# Side-chain replacements in a minibinder against endonuclease III

The target was endonuclease III from Leptospiraceae, a DNA repair enzyme. The site was a patchwork of helices and loops, rich in lysine and arginine, with some polar and aromatic side chains.

Target sequence: MPDPYADFERQKKLVRKLYPRMARRYGQPVCPLHYDPTRPWQLVIAVILSAQCTDERVNQVTPALFAEFTELPQFYQKPIQLLEEKIYSTGFYKNKAKSIQGFARKLDQDLQDSIPTDLKTLQSLPGVGRKTANVVQNELFKTAEGVVVDTHVARISRLWGLSQAPKANAIQIERDLMQILPRQYWLYWSLYLIFLGREFCKARKPDCAGCYLNTVCPAAAS

Starting binder, 65 residues: MKTLKELKLTEKQFEKYLEEYLYDALKMEGMSSEEIKEIIKEKNYKIEFFEEELEYDINERIEEE

Backbone model:
Amino acid sequence: MPDPYADFERQKKLVRKLYPRMARRYGQPVCPLHYDPTRPWQLVIAVILSAQCTDERVNQVTPALFAEFTELPQFYQKPIQLLEEKIYSTGFYKNKAKSIQGFARKLDQDLQDSIPTDLKTLQSLPGVGRKTANVVQNELFKTAEGVVVDTHVARISRLWGLSQAPKANAIQIERDLMQILPRQYWLYWSLYLIFLGREFCKARKPDCAGCYLNTVCPAAAS
Amino acid sequence: MKTLKELKLTEKQFEKYLEEYLYDALKMEGMSSEEIKEIIKEKNYKIEFFEEELEYDINERIEEE
Repeated sequence: MPDPYADFERQKKLVRKLYPRMARRYGQPVCPLHYDPTRPWQLVIAVILSAQCTDERVNQVTPALFAEFTELPQFYQKPIQLLEEKIYSTGFYKNKAKSIQGFARKLDQDLQDSIPTDLKTLQSLPGVGRKTANVVQNELFKTAEGVVVDTHVARISRLWGLSQAPKANAIQIERDLMQILPRQYWLYWSLYLIFLGREFCKARKPDCAGCYLNTVCPAAAS
Repeated sequence: MKTLKELKLTEKQFEKYLEEYLYDALKMEGMSSEEIKEIIKEKNYKIEFFEEELEYDINERIEEE
């Protein structure tokens, strides 16, 4: 059996090499989903829409959506079919509409349009799972109680040997990352991996030769 | 790494791998097994939004076989 302490120390050393380089390239990024900062519930809805959809597609949909649905009560007072029509091009639209409706109803009726700041309470909201809660907390409050895991983060985390968990086990991947990453890296780590995955570390034909991490990347062998 | 075209999957093989990918990806998004089964049955998805990740996933599964 390999020495888990040796693997853990190697993983810690690796992230301490990778993070500063990513931070230099990407800075302090914001979530690429567009929303009106005076209506922060728009972000939650945009994140729900982003499930297995591109940020570009979500950003194409949300201007018309938010022009029609300007206030929270409209999301659950108007017929759900109208919401479905506005969001259908993001995929999974019946499930997303149900999630959005449930979230909007809860926030408007029970929480006075106030988005909770802590991860546990965010996760308790209808339509808001672990990933959505992490993203919202990171963007709105610039705090992190967990690490966002989406398909990009899961793929790259396994590629770098930071988790051996099955890719479907986002909770375990997040736990593995939280044990390896210094707490101060949690806020931006996932955005850095998402940007890296789009710019260089692509699923199809990664550009390792152009990747600024290629001298420290454990997977840049060929 | 082979493209979806280069893999030369039968329709049945492709559907199996697609369903496995969707189950994993949507579970990661926090959807229930019941919701995922419904989405797969109704084909309520747009492959172009996740084609590269699907391709990577299929290649990984084949290599592990």

All complexes were modeled, so both structures and binding outcomes were predictions rather than measurements. Each variant was made from the best design so far, and replacements were always in the binder.

## Met28 to Phe, Glu60 to Leu

Met28, in helix 1, lay against target Asp150, Thr151, Ala154 and Ala170. Glu60, in helix 3, formed salt bridges with target Arg158 and Lys167. In this variant, the binder's predicted hold was far weaker. No reliable pose emerged, though a bulky ring or the lost charge could have been responsible.

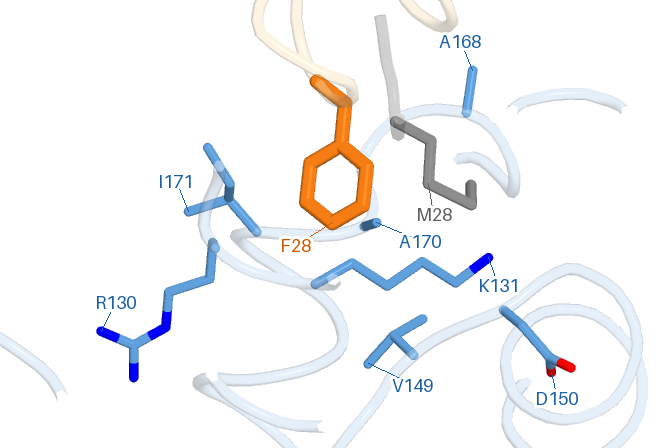
Met28 to Phe near target Val149, Asp150 and Ala170, with the old side chain gray, the new one orange and target residues blue. The close-ups each come from a single predicted structure, whose polar contacts are dashed; the text goes by what most predictions agree on, which may be fewer bonds.

## Leu26 to Ile, Glu29 to Arg

In helix 1, Leu26 touched target Phe92. Glu29 touched target Ala51, hydrogen-bonded to Gln52 and paired with Lys131. The model said these replacements greatly weakened the interface. The binder's placement was uncertain, but arginine may have repelled target Lys131.

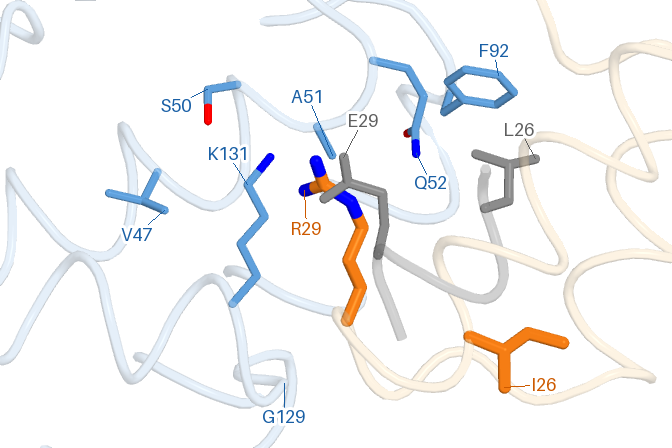
Leu26 to Ile and Glu29 to Arg near target Gln52, Phe92 and Lys131.

## Glu29 to Gln, Tyr56 to Glu

Glu29 paired with target Lys131, while Tyr56, in helix 3, rested on target Arg155 and Ala203. The variant was expected to bind more weakly than the starting design. Without a dependable pose, loss of the salt bridge or of aromatic packing remained only a possible cause.

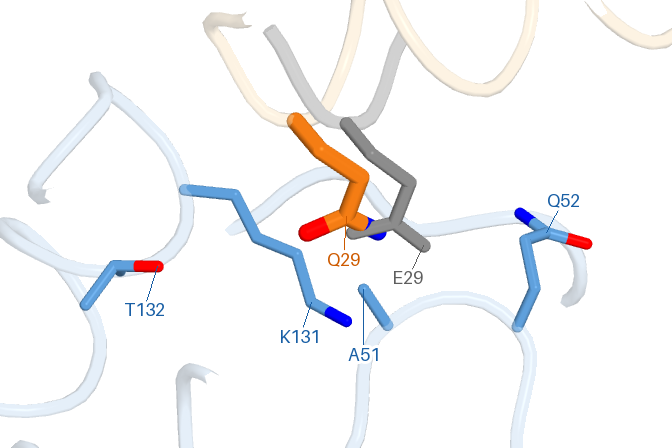
Glu29 to Gln near target Ala51, Gln52 and Lys131.

## Glu29 to Asp, Phe49 to Asn

Glu29 met target Ala51, Gln52 and Lys131. Phe49, in helix 3, lay against target Cys53, Arg57, Ser89 and Thr90. The predicted hold was stronger, and both replacements were carried forward.

Asp29 kept the same partners with a shorter side chain. Asn49 still touched target Cys53 and added hydrogen bonds to the backbone of Ser89 and Thr90. Binder Tyr21 and Leu26 gained packing against target Gln52, and binder Lys46 against target Gly91. The smaller residues may have allowed a closer fit, although their contributions could not be separated.

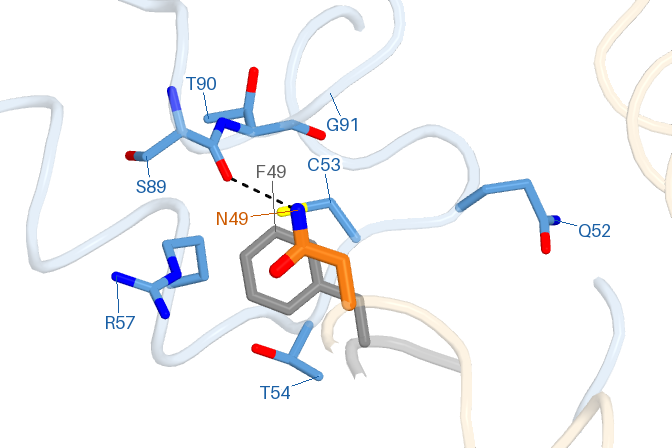
Phe49 to Asn near target Cys53, Arg57, Ser89 and Thr90.

## Ala25 to Gln, Glu51 to Val

Ala25, in helix 1, touched target Gln52, and Glu51, in helix 3, grazed target Arg204. The model indicated a weaker interface. Gln25 kept its contact, but Val51 had no lasting partner, and binder Leu26 and Glu52 lost contacts. The larger glutamine may have disturbed the fit nearby.

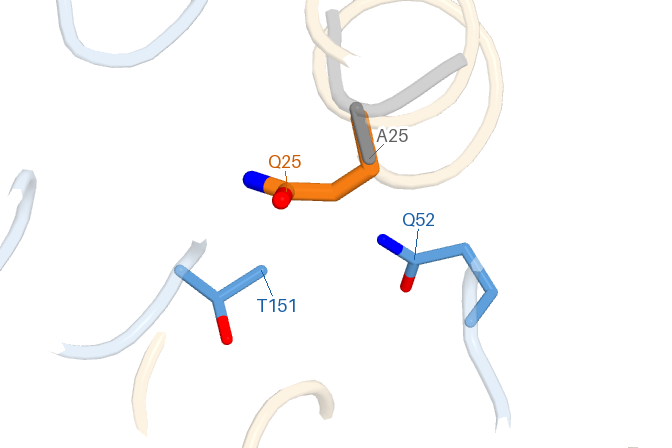
Ala25 to Gln near target Gln52 and Thr151.

## Tyr21 to Phe, Glu53 to Arg

Tyr21, in helix 1, hydrogen-bonded to target Gln52, and Glu53, in helix 3, to target His152. Binding was expected to be weaker than for the best design so far. Phe21 lost contact, while Arg53 bonded to target Gln52. The missing hydroxyl, or added positive charge at a basic site, could explain the result.

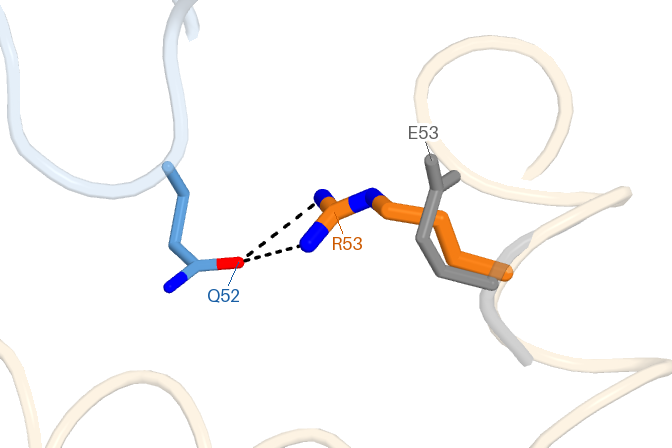
Glu53 to Arg near target Gln52, with the old binder laid onto the new pose.

## Asn49 to Glu, Glu51 to Trp

Asn49 bonded to the backbone of target Ser89 and Thr90, and Glu51 brushed target Arg204. The variant's computed hold was far weaker. Neither new residue made a stable contact. Unlike asparagine, charged glutamate cannot donate a side-chain hydrogen bond, which probably suited that backbone poorly.

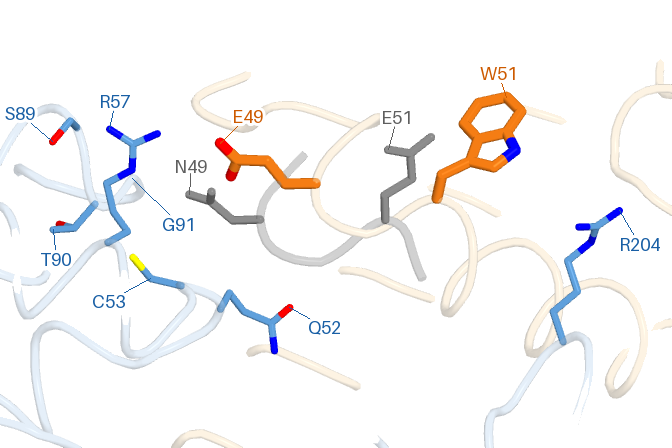
Asn49 to Glu and Glu51 to Trp near target Ser89, Thr90 and Arg204.

## Phe50 to His, Glu52 to Tyr

In helix 3, Phe50 rested on target Gln52 and Phe92, and Glu52 bonded to the backbone of target Ala203 and Arg204. The model said the pair greatly weakened the interface. His50 kept both partners and added a backbone hydrogen bond, but Tyr52 merely leaned on target Arg204. Losing glutamate's bonds may have outweighed the gains.

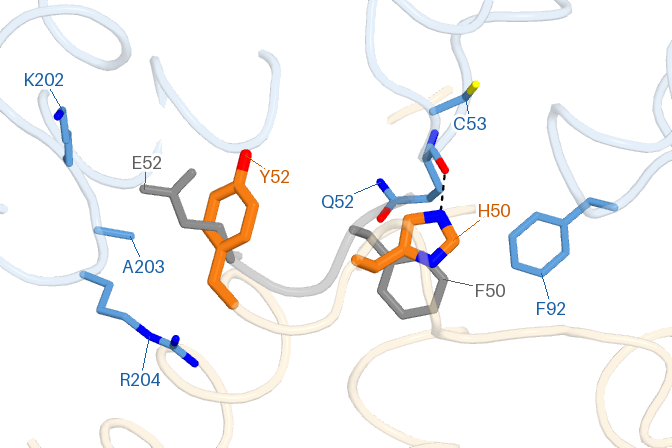
Phe50 to His and Glu52 to Tyr near target Gln52, Phe92, Ala203 and Arg204.

## Tyr21 to Arg, Asn49 to Lys

Tyr21 engaged target Gln52, and Asn49 engaged target Cys53, Ser89 and Thr90. Much weaker binding was expected. The binder could not be placed reliably, perhaps because long, positive side chains suited this basic surface poorly.

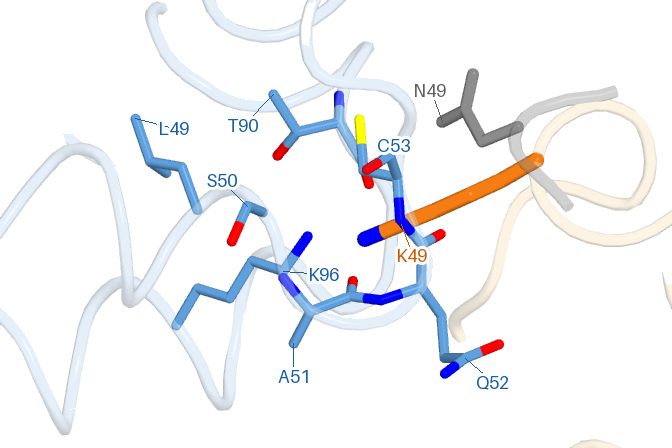
Asn49 to Lys near target Gln52, Cys53 and Thr90, with the variant laid onto the earlier design's pose.

## Asp29 to Lys, Glu55 to Tyr

Asp29 paired with target Lys131, and Glu55, in helix 3, with target Arg204. The predicted hold was far weaker. Lys29 touched only target Ala51, and Tyr55 had no steady partner. New contacts elsewhere apparently did not compensate for the lost salt bridges.

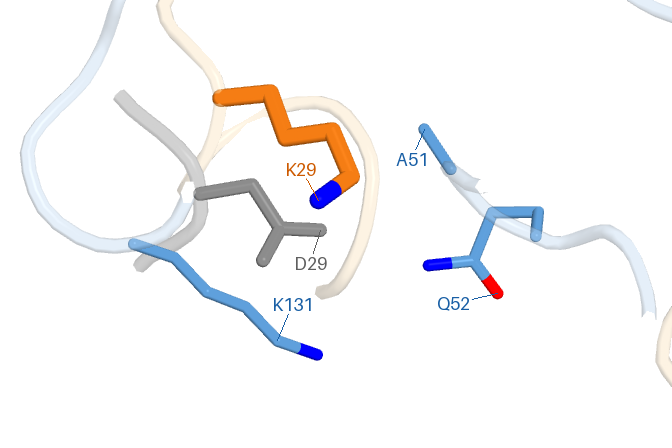
Asp29 to Lys near target Ala51, Gln52 and Lys131.

## Met28 to Leu, Asn49 to Asp

Met28 sat among target Asp150, Thr151, Ala154, Ala168 and Ala170, while Asn49 bonded to the target backbone. The modeled interface weakened sharply. Leu28 lost target Asp150 and Ala154 and picked up Lys167. Asp49 traded its backbone bonds for a salt bridge with target Arg57, suggesting that a new charge pair could not replace the earlier fit.

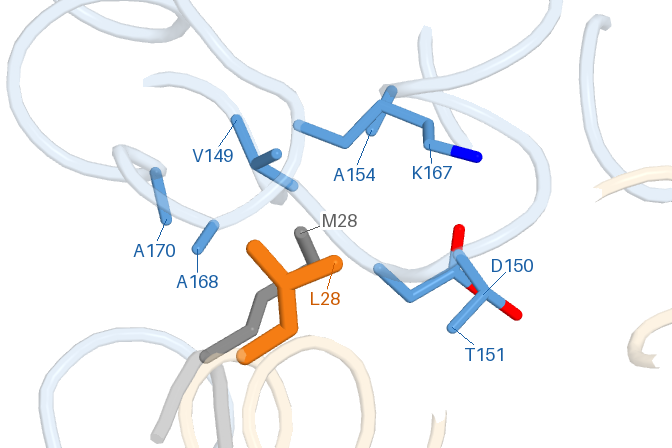
Met28 to Leu near target Asp150, Thr151, Ala154 and Lys167.

## Glu35 to Gln, Asn44 to Asp

Glu35, in helix 2, grazed target Asn95. Asn44, in the following loop, touched target Phe92 and Tyr93 and hydrogen-bonded to Asn95 and the Phe92 backbone. The variant was expected to bind more tightly than the best design so far, and both replacements were kept.

Gln35 settled against target Asn95, and Asp44 bonded to the backbone of target Phe92 and Tyr93. Binder Glu38 gained a salt bridge with target Lys98, and binder Asp29 a bond to the target Gln52 backbone. Together, the replacements may have seated helix 2 and its loop better.

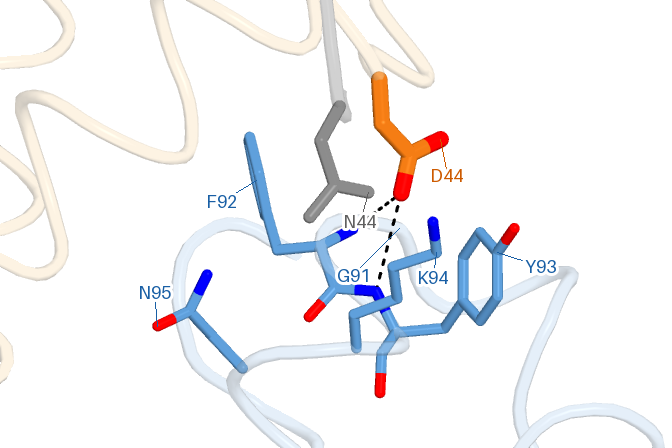
Asn44 to Asp near target Phe92, Tyr93 and Asn95.

## Glu42 to Thr, Lys46 to Arg

Glu42, in helix 2, skimmed target Lys94. Loop residue Lys46 bonded to target Tyr88 and touched Gly91. The predicted hold was weaker. Thr42 had no lasting contact, and Arg46 lay against target Tyr88, Ser89 and Gly91 without the hydrogen bond. That loss may have mattered, as may the loss of binder Glu38's salt bridge.

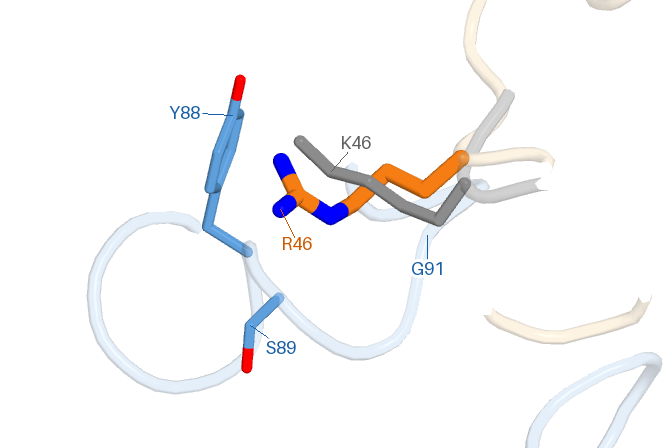
Lys46 to Arg near target Tyr88, Ser89 and Gly91.

## Asp29 to Gly, Glu60 to Asp

Asp29 engaged target Ala51, Gln52 and Lys131, and Glu60 bridged target Arg158 and Lys167. The model indicated a much weaker interface. Gly29 kept none of those contacts, and Asp60 reached only target Lys167. Lost charge pairing was a likely cause, and glycine may also have loosened helix 1.

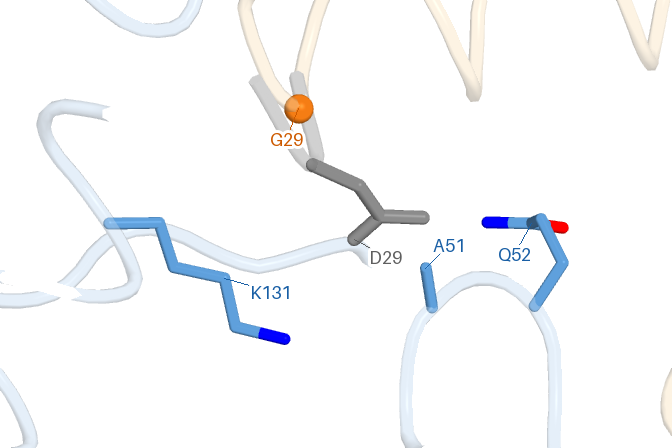
Asp29 to Gly near target Ala51, Gln52 and Lys131.

## Lys5 to Glu, Met31 to Phe

Both residues lay in loops, Lys5 without a steady target partner and Met31 just reaching target Ala51. The variant was expected to bind about as tightly as the best design so far, and was not kept. Phe31 met target Ala51 and Asn95, but this extra packing brought no evident benefit.

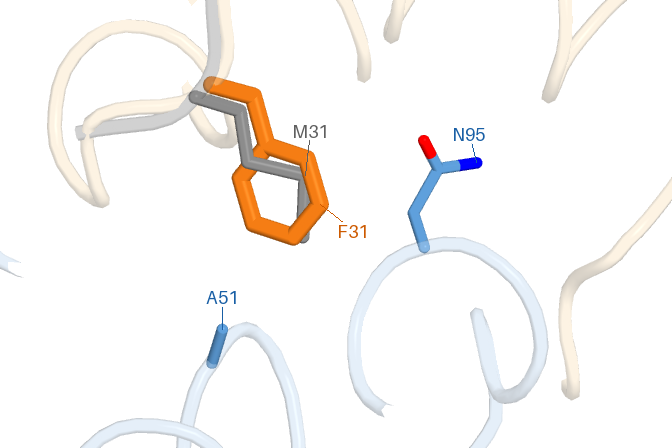
Met31 to Phe near target Ala51 and Asn95.

## Gln35 to Phe, Asn49 to Ile

Gln35 touched target Asn95, and Asn49 bonded to the backbone of target Ser89 and Thr90. The computed hold was far weaker. Phe35 lay against target Asn95 and Lys98, while Ile49 only grazed target Gln52 and Gly91. Isoleucine's lack of hydrogen-bonding groups probably contributed.

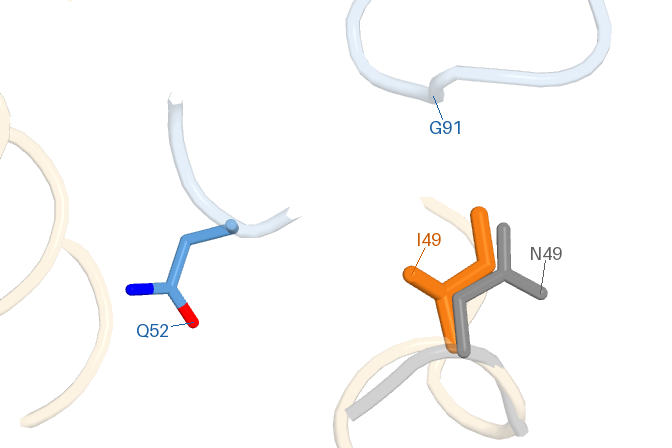
Asn49 to Ile near target Gln52 and Gly91, with the old binder laid onto the new pose.

## Lys46 to Asp, Glu51 to Asp

Lys46 contacted target Tyr88 and Gly91, and Glu51 lightly touched target Arg204. The model said these replacements greatly weakened the interface. Neither aspartate held a contact, and binder Tyr21, Leu26 and Phe50 lost packing against target Gln52. Asp46 likely lacked the reach and donor group of lysine.

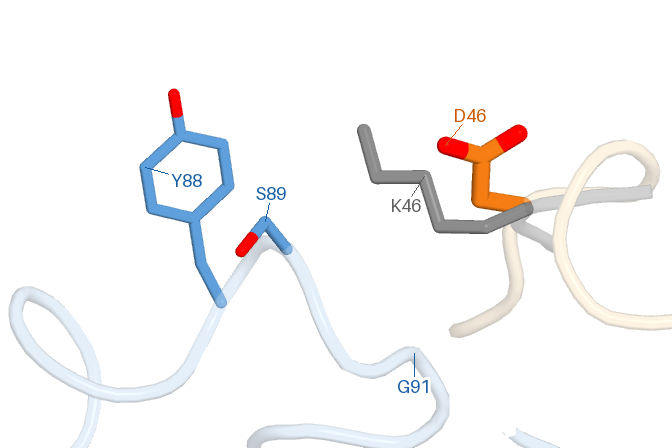
Lys46 to Asp near target Tyr88, Ser89 and Gly91.

## Ile39 to Ala, Glu53 to Asp

Ile39, in helix 2, rested on target Phe92 and Asn95, and Glu53 brushed target Thr151 and His152. Binding was expected to be about unchanged, and the variant was not kept. Ala39 retained only target Phe92, while Asp53 hydrogen-bonded to target Thr151. Losses and gains may have balanced.

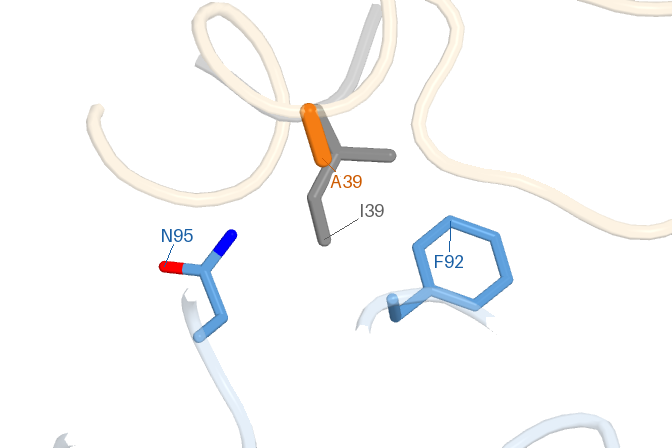
Ile39 to Ala near target Phe92 and Asn95.

## The final design and what the predictions favored

The best design overall carried Glu29 to Asp, Glu35 to Gln, Asn44 to Asp and Phe49 to Asn. It was predicted to bind far better than the start, with a confidently modeled interface.

Final sequence: MKTLKELKLTEKQFEKYLEEYLYDALKMDGMSSEQIKEIIKEKDYKIENFEEELEYDINERIEEE

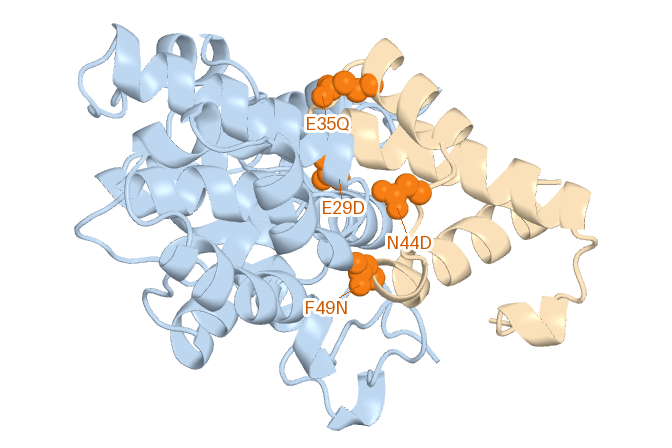
The final complex, with the target pale blue, the binder pale orange and side chains that differ from the start as orange spheres.

Because replacements came in pairs, preferences at single positions remained inferences. The best supported were at binder positions 29 and 49. The predictions favored an acid at 29, aspartate in the best design, to engage target Gln52 and Lys131. At 49 they favored asparagine, a small neutral amide that bonded to the backbone of target Ser89 and Thr90. Variants that exchanged it for Glu, Asp, Lys or Ile all fared far worse.

Around these, the favored binder set Tyr21, Ala25, Leu26 and Phe50 against target Gln52, and flexible Met28 against the patch around target Thr151. Its Gln35, Asp44 and Lys46 lined the target stretch from Tyr88 to Asn95. In helix 3, binder Glu52 bonded to the target backbone, while Glu55, Asp57 and Glu60 supplied acids for target Arg204, Lys167 and Arg158.

The predictions argued against adding positive charge at the interface, removing or altering the helix 3 acids that held firm contacts, and trading hydrogen bonds to the target backbone for hydrophobic bulk.